Biochemist: The target is an ASCH domain-containing protein: MAILLSIKPVYVKKIFSGEKTVEFRKAKPNYPPSVIFIYEGSPTKKIVGWFTVKKIFSGTPNEIWARYGTVGGISKKMFFEYCSDSKQIFAFEIDKKSRFPNPIDPLKIDPNFSPPQNFSYRNYPLAQSGVNEQMELDHV

The starting nanobody, numbered sequentially along its chain, is: DVQLVESGGGLVQPGGSLRLSCAASESGFRSPLMAWYRQGPGEQRELVAVILRDGITLYADSVKGRFTISRDNAKNMVYLLMSNLRPEDTAVYYCNRDVEAPWGQGTQVTVSS

Backbone model:
Amino acid sequence: MAILLSIKPVYVKKIFSGEKTVEFRKAKPNYPPSVIFIYEGSPTKKIVGWFTVKKIFSGTPNEIWARYGTVGGISKKMFFEYCSDSKQIFAFEIDKKSRFPNPIDPLKIDPNFSPPQNFSYRNYPLAQSGVNEQMELDHV
Amino acid sequence: DVQLVESGGGLVQPGGSLRLSCAASESGFRSPLMAWYRQGPGEQRELVAVILRDGITLYADSVKGRFTISRDNAKNMVYLLMSNLRPEDTAVYYCNRDVEAPWGQGTQVTVSS
């Protein structure tokens, strides 16, 4: 199983530099992904690489910040602004990561592609078993 | 230690087909994904195709619709079926789990009339 996450360029840079070792989200997938593909937002708008998740930890914004604030690659102010009124935040601990040598344009793969606001399920198109699992989508 | 052995390259005419093979060690094959890369003369190495252990695939724009990546988990093999080959597909082709892992020797594909 793979999912696609939309991540701003500043945070993508921090993932690959090693400064950011956790990704914060307001929701998690129904099934643990084997790989998370990184869609880098504007201006890039392309799939630039991938990471794997070691563990998903959940908690209140305060609990998550206390545990991961120094490795999230985001200021305290921006983290709590992102969390807004959410009572639960998920921290995806990054394990392995790799940048593609050339980014991949998802519009050339699927002309109907729209960047996910949180994450989207990516199916194997010709080997599909006939069951699509729709990932829960949250607005950020 | 990951050992990767690429094979199946050769000389082919434009429009032709080739099937590349990659034999990977068990530790390499336990990677969350395997990929084919290529490097043309004087060029940087580029991603061609990705395959996950569960068979999900992703293709570079330049090869979409012409190349098919597949894997046989029982044999620890990854394949690249290349169809409708063009001179610009001429390169050394490598399989690997990511760009930072040790590379194999690769296999040369030459598309020329």

Structural biologist: Every structure and binding effect here is a computational prediction, not an experimental measurement.

Biochemist: What does P32L + G55R + D98P do to the nanobody?

Structural biologist: It is strongly disfavored by the calculation. In the parent sequence, P32 in CDR1 rests against target W50 and T52, D98 in CDR3 grazes target W50 and S98, and G55 in CDR2 has no stable partner. The variant has no reliable binding pose, and no single mutation can be blamed.

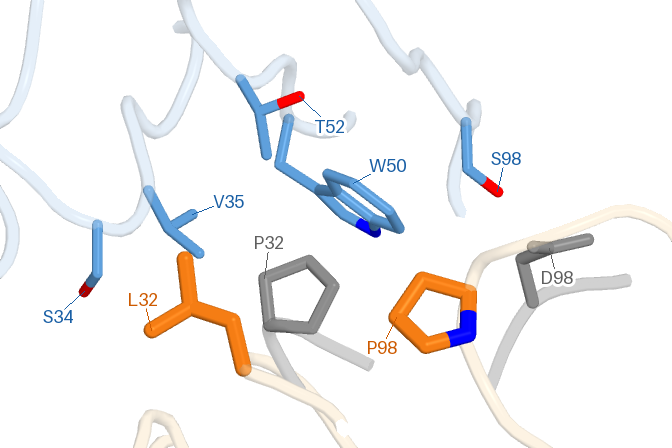
P32L and D98P overlaid on the parent pose near target V35, W50, T52 and S98, with old side chains gray, new ones orange and target residues blue. Each close-up shows one of several predicted models, with close polar atoms joined by dashes; the discussion ignores those that don't recur across predictions.

Biochemist: What about G28I, in CDR1?

Structural biologist: Predicted affinity increases, and this becomes the parent sequence. Neither residue makes lasting contact with the target, so contacts don't explain the gain. Replacing a flexible glycine might steady the loop.

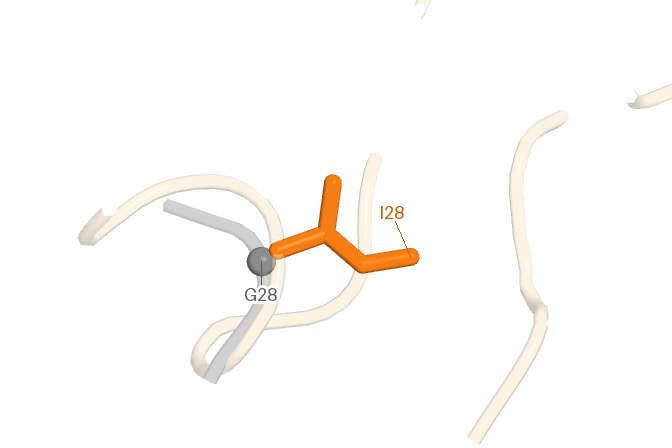
G28I, with no target residue close enough to draw.

Biochemist: And L52A + I56L + L58F + V99L?

Structural biologist: That variant is predicted to bind much more weakly. In CDR2, alanine at 52 keeps target F37 but loses V35, and residue 56 moves from target M1 to F37. F58 gives up target F100 while reaching I47, I109 and V140. Residue 99 stays on target P101. The pose shifts, so the new contacts may reflect displacement rather than better fit.

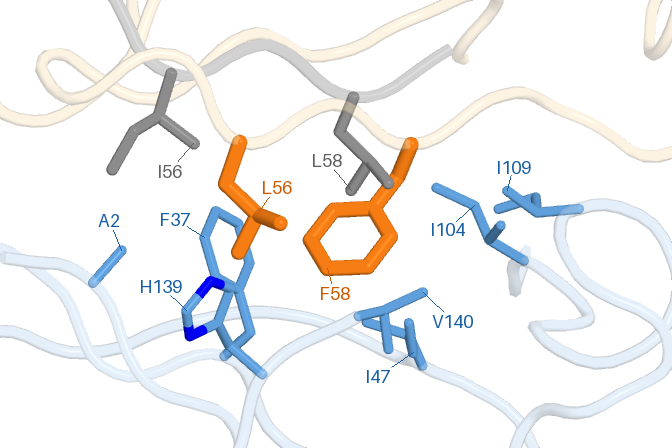
L58F and I56L with target A2, F37, I47, I104 and I109.

Biochemist: How does G55Y fare?

Structural biologist: The prediction is essentially unchanged, so the parent sequence stays. Like glycine, tyrosine finds no steady partner, suggesting that this position has room for a ring but gains nothing from it.

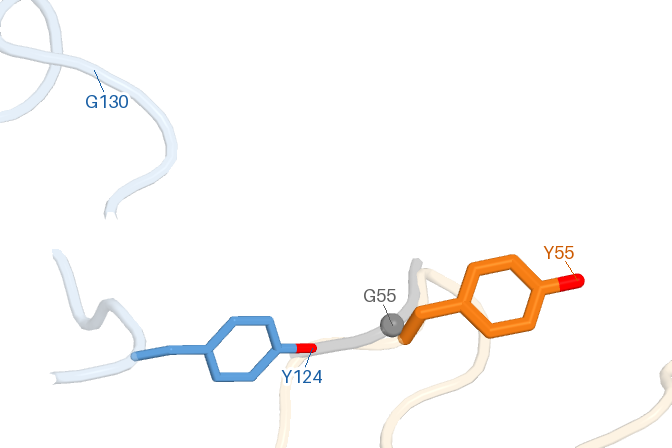
G55Y with target Y124 and G130.

Biochemist: What happens with V99E, in CDR3?

Structural biologist: It underperforms in silico. Glutamate lies against target P101 as valine does, and binder I56 picks up target N123. The contacts offer no clear explanation, though a charge with no polar partner here could be costly.

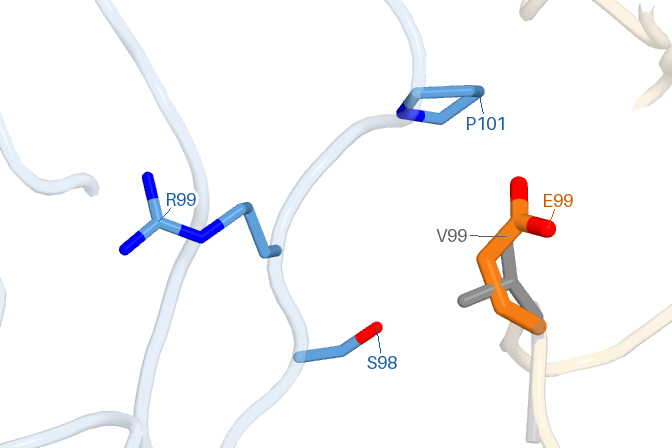
V99E with target S98, R99 and P101.

Biochemist: What about L33V + D54N + I56F?

Structural biologist: This one is predicted to bind more tightly, and all three mutations carry forward. V33 keeps leucine's contacts with target V35 and W50, and N54 keeps aspartate's hydrogen bond to the target M1 backbone. F56 trades target M1 for A2 and F37, and binder V50 now reaches F37 too. Fuller hydrophobic packing around that ring is a plausible cause, but no mutation is isolated.

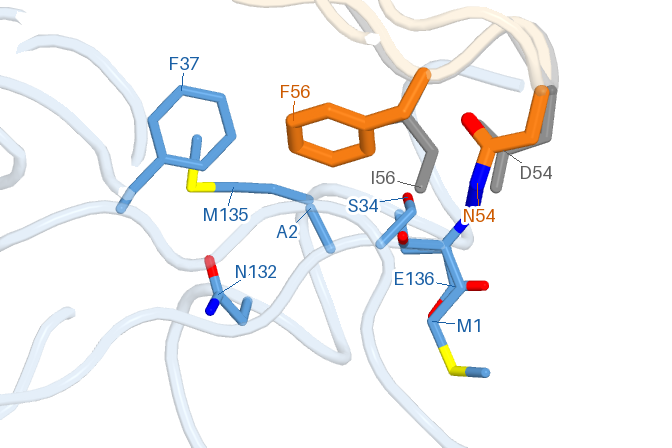
I56F and D54N with target M1, A2 and F37.

Biochemist: And L58F by itself?

Structural biologist: It is expected to hurt badly. L58 nestles among target F37, F100 and I104, whereas the phenylalanine variant cannot be placed with confidence. Given the shifted pose in the earlier F58 variant, I infer that this hydrophobic site accommodates leucine better than a bulky, rigid ring.

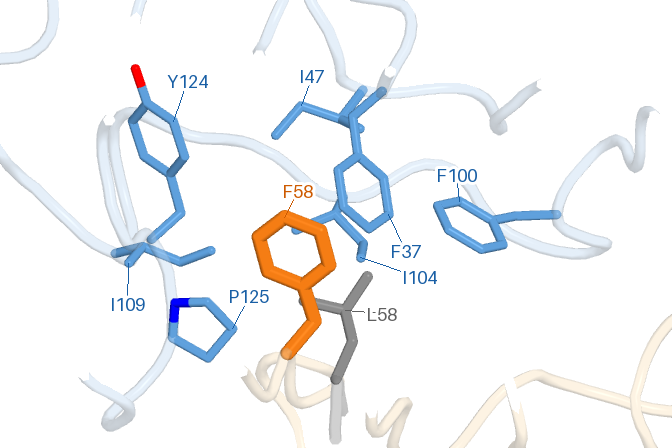
L58F with target F37, I47, F100 and I104.

Biochemist: Does R97Q in CDR3 matter?

Structural biologist: The calculation is about neutral, and R97 stays. Both side chains only brush target W50, so the positive charge seems to contribute little.

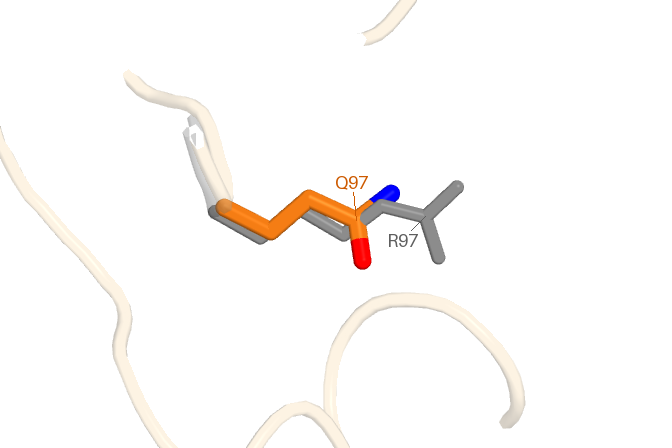
R97Q, with no target residue within drawing range.

Biochemist: What does L52R do?

Structural biologist: Predicted affinity decreases sharply, and no dependable pose remains. L52 sits against target V35 and F37. Arginine would bring a long, charged side chain onto that nonpolar surface, probably shedding water without compensation.

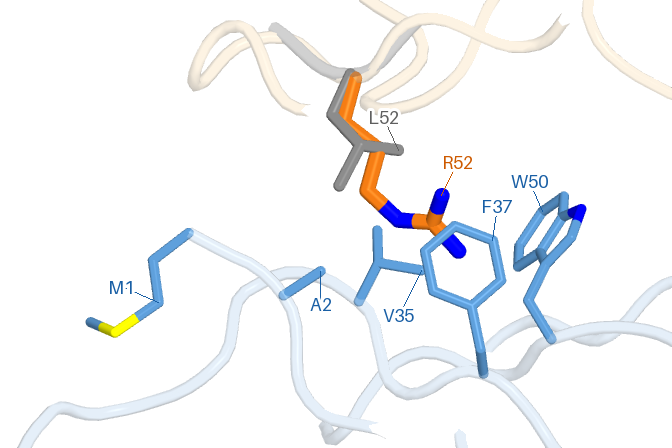
L52R overlaid on the parent pose near target A2, V35 and F37.

Biochemist: How about F56Y?

Structural biologist: It performs about equally in silico, so F56 is retained. Tyrosine covers the same target residues, A2 and F37. The shared ring presumably does the packing, and the hydroxyl adds nothing evident.

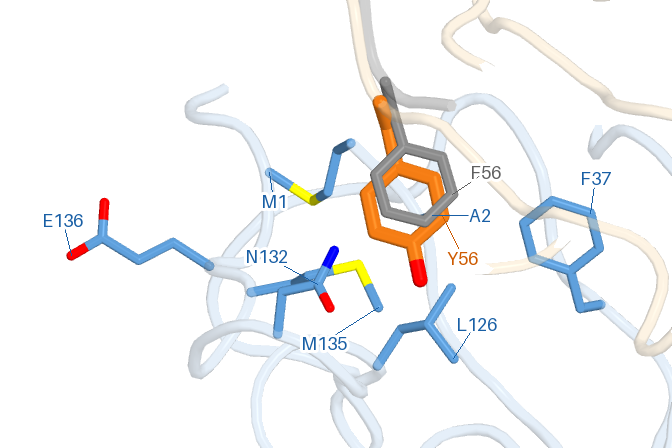
F56Y with target M1, A2 and F37.

Biochemist: What comes of P32F + V50L + F56L + L58V?

Structural biologist: The calculation heavily disfavors it and settles on no trustworthy pose. In the parent sequence, P32 meets target T52, while V50, F56 and L58 all converge on target F37. The replacements are all hydrophobic, which suggests that shape matters as well as greasiness.

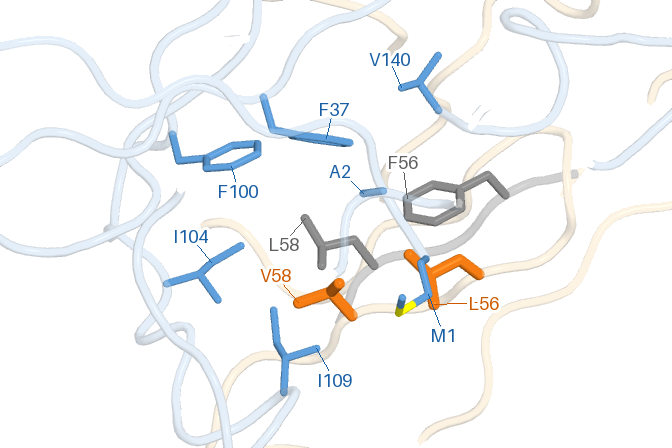
F56L and L58V with target A2, F37, F100 and I104.

Biochemist: And P32S + L52K + F56H + D98G?

Structural biologist: It underperforms by a wide margin, with no credible pose. Lysine and histidine make the side chains facing target V35, F37 and A2 more polar, echoing L52R. Serine and glycine might also loosen the loops beside target T52 and W50, so the cause can't be pinned down.

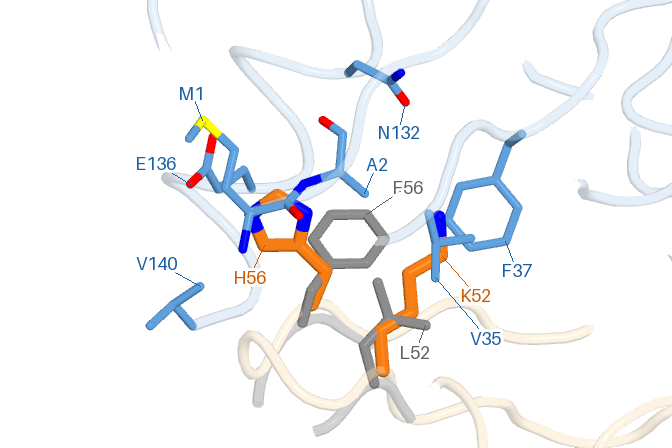
F56H and L52K overlaid on the parent pose near target A2, V35 and F37.

Biochemist: What about F29L + L52F + N54L + F56I?

Structural biologist: Much weaker binding is predicted, and the pose is again uncertain. Leucine's side chain cannot make N54's hydrogen bond to target M1, and moving the ring from 56 to 52 reshapes the surface facing target F37. Either might matter, as might replacing F29, although it has no stable target contact.

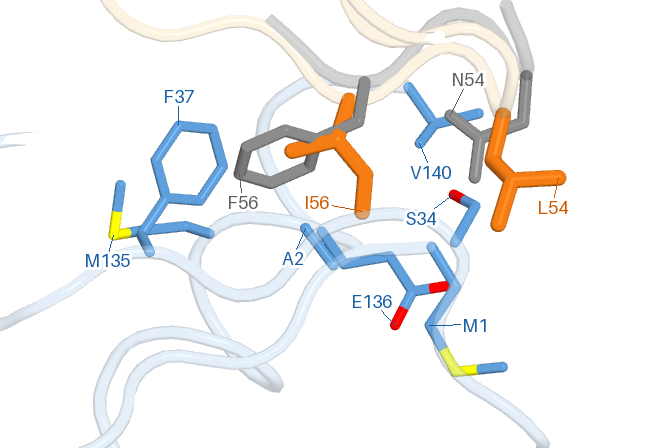
F56I and N54L overlaid on the parent pose near target M1, A2 and F37.

Biochemist: How does V33I + F56L + T57V + Y59I compare?

Structural biologist: Predicted affinity decreases steeply. I33 preserves the contacts with target V35 and W50, and V57 and I59 only skim the target around Q128. L56, however, loses target F37 and hardly reaches A2. Binder V50 also leaves F37, and N54's hydrogen bond disappears. Losing the ring may undo this cluster, though the other mutations could contribute.

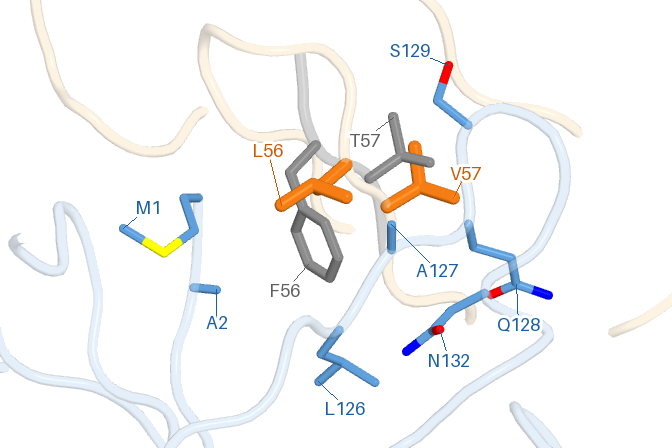
F56L and T57V with target M1, A2, A127 and Q128.

Biochemist: And P32T + F56W + D98T?

Structural biologist: That combination is expected to hurt severely. The pose shifts: residue 32 moves from target T52 to V35, and T98 presses more closely on target W50 and S98. W56 abandons target A2 and F37 for P125, while V50's contact with F37 and N54's hydrogen bond both vanish. Tryptophan may be too large, but it isn't changed alone.

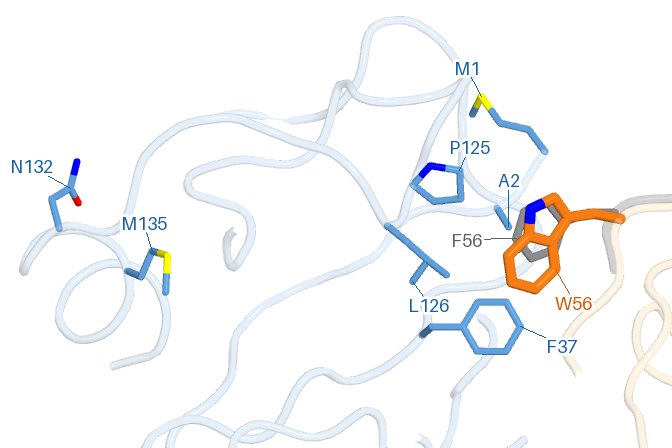
F56W with target A2, F37 and P125.

Biochemist: What does T57S + Y59L + V99E + E100N give?

Structural biologist: It outperforms in silico and becomes the parent sequence. E99 exchanges valine's packing on target P101 for a hydrogen bond to target S98, and framework D61 gains a salt bridge with target K108. S57 and L59 lightly touch target Y124 and I104, respectively, and residue 100 still has no steady partner. Binder L47 loses target I104, and L58 loses target F100. V99E alone is disfavored in an earlier background, so glutamate may need that polar partner, or the other mutations may outweigh its cost.

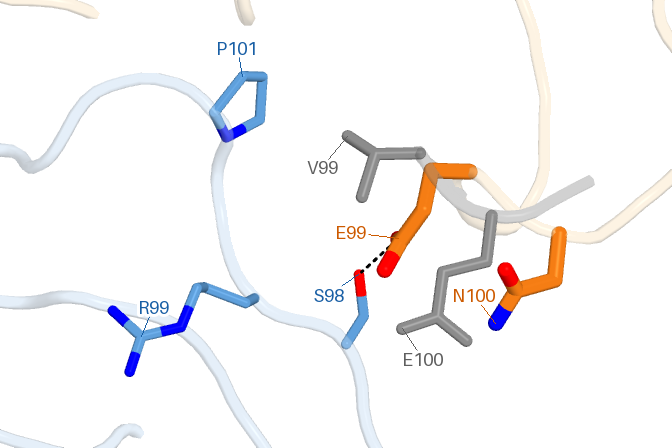
V99E and E100N with target S98, R99 and P101.

Biochemist: Which design is best overall?

Structural biologist: That one, carrying G28I + L33V + D54N + I56F + T57S + Y59L + V99E + E100N. It has a confidently modelled interface and is predicted to bind much more tightly than the starting nanobody.

Its sequence is: DVQLVESGGGLVQPGGSLRLSCAASESIFRSPVMAWYRQGPGEQRELVAVILRNGFSLLADSVKGRFTISRDNAKNMVYLLMSNLRPEDTAVYYCNRDENAPWGQGTQVTVSS

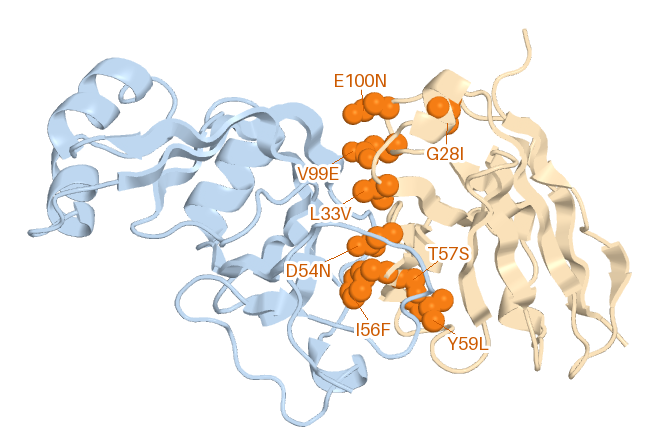
The final complex, with the target pale blue, the binder pale orange and side chains that differ from the start as orange spheres.

Biochemist: So what does this target want from a binder?

Structural biologist: The predictions favor a closely fitted hydrophobic patch around target F37, built from binder V50, L52, F56 and L58. That means leucine at 52 and 58, and phenylalanine or tyrosine at 56. Alongside it, compact P32 and V33 cover target V35, W50 and T52, while framework Y37 and L47 cover target P101, with L47 also on F100.

Polar side chains are favored where they find partners: binder N54 with the target M1 backbone, D61 and K64 with target K108, and E99, depending on context, with target S98. Isoleucine is preferred to glycine at binder position 28, while 55 and 97 show some tolerance.

The clearest things to avoid are arginine at 52 and phenylalanine at 58. Replacing P32, or putting leucine, isoleucine, histidine or tryptophan in place of F56, is also disfavored, though only in combination with other mutations.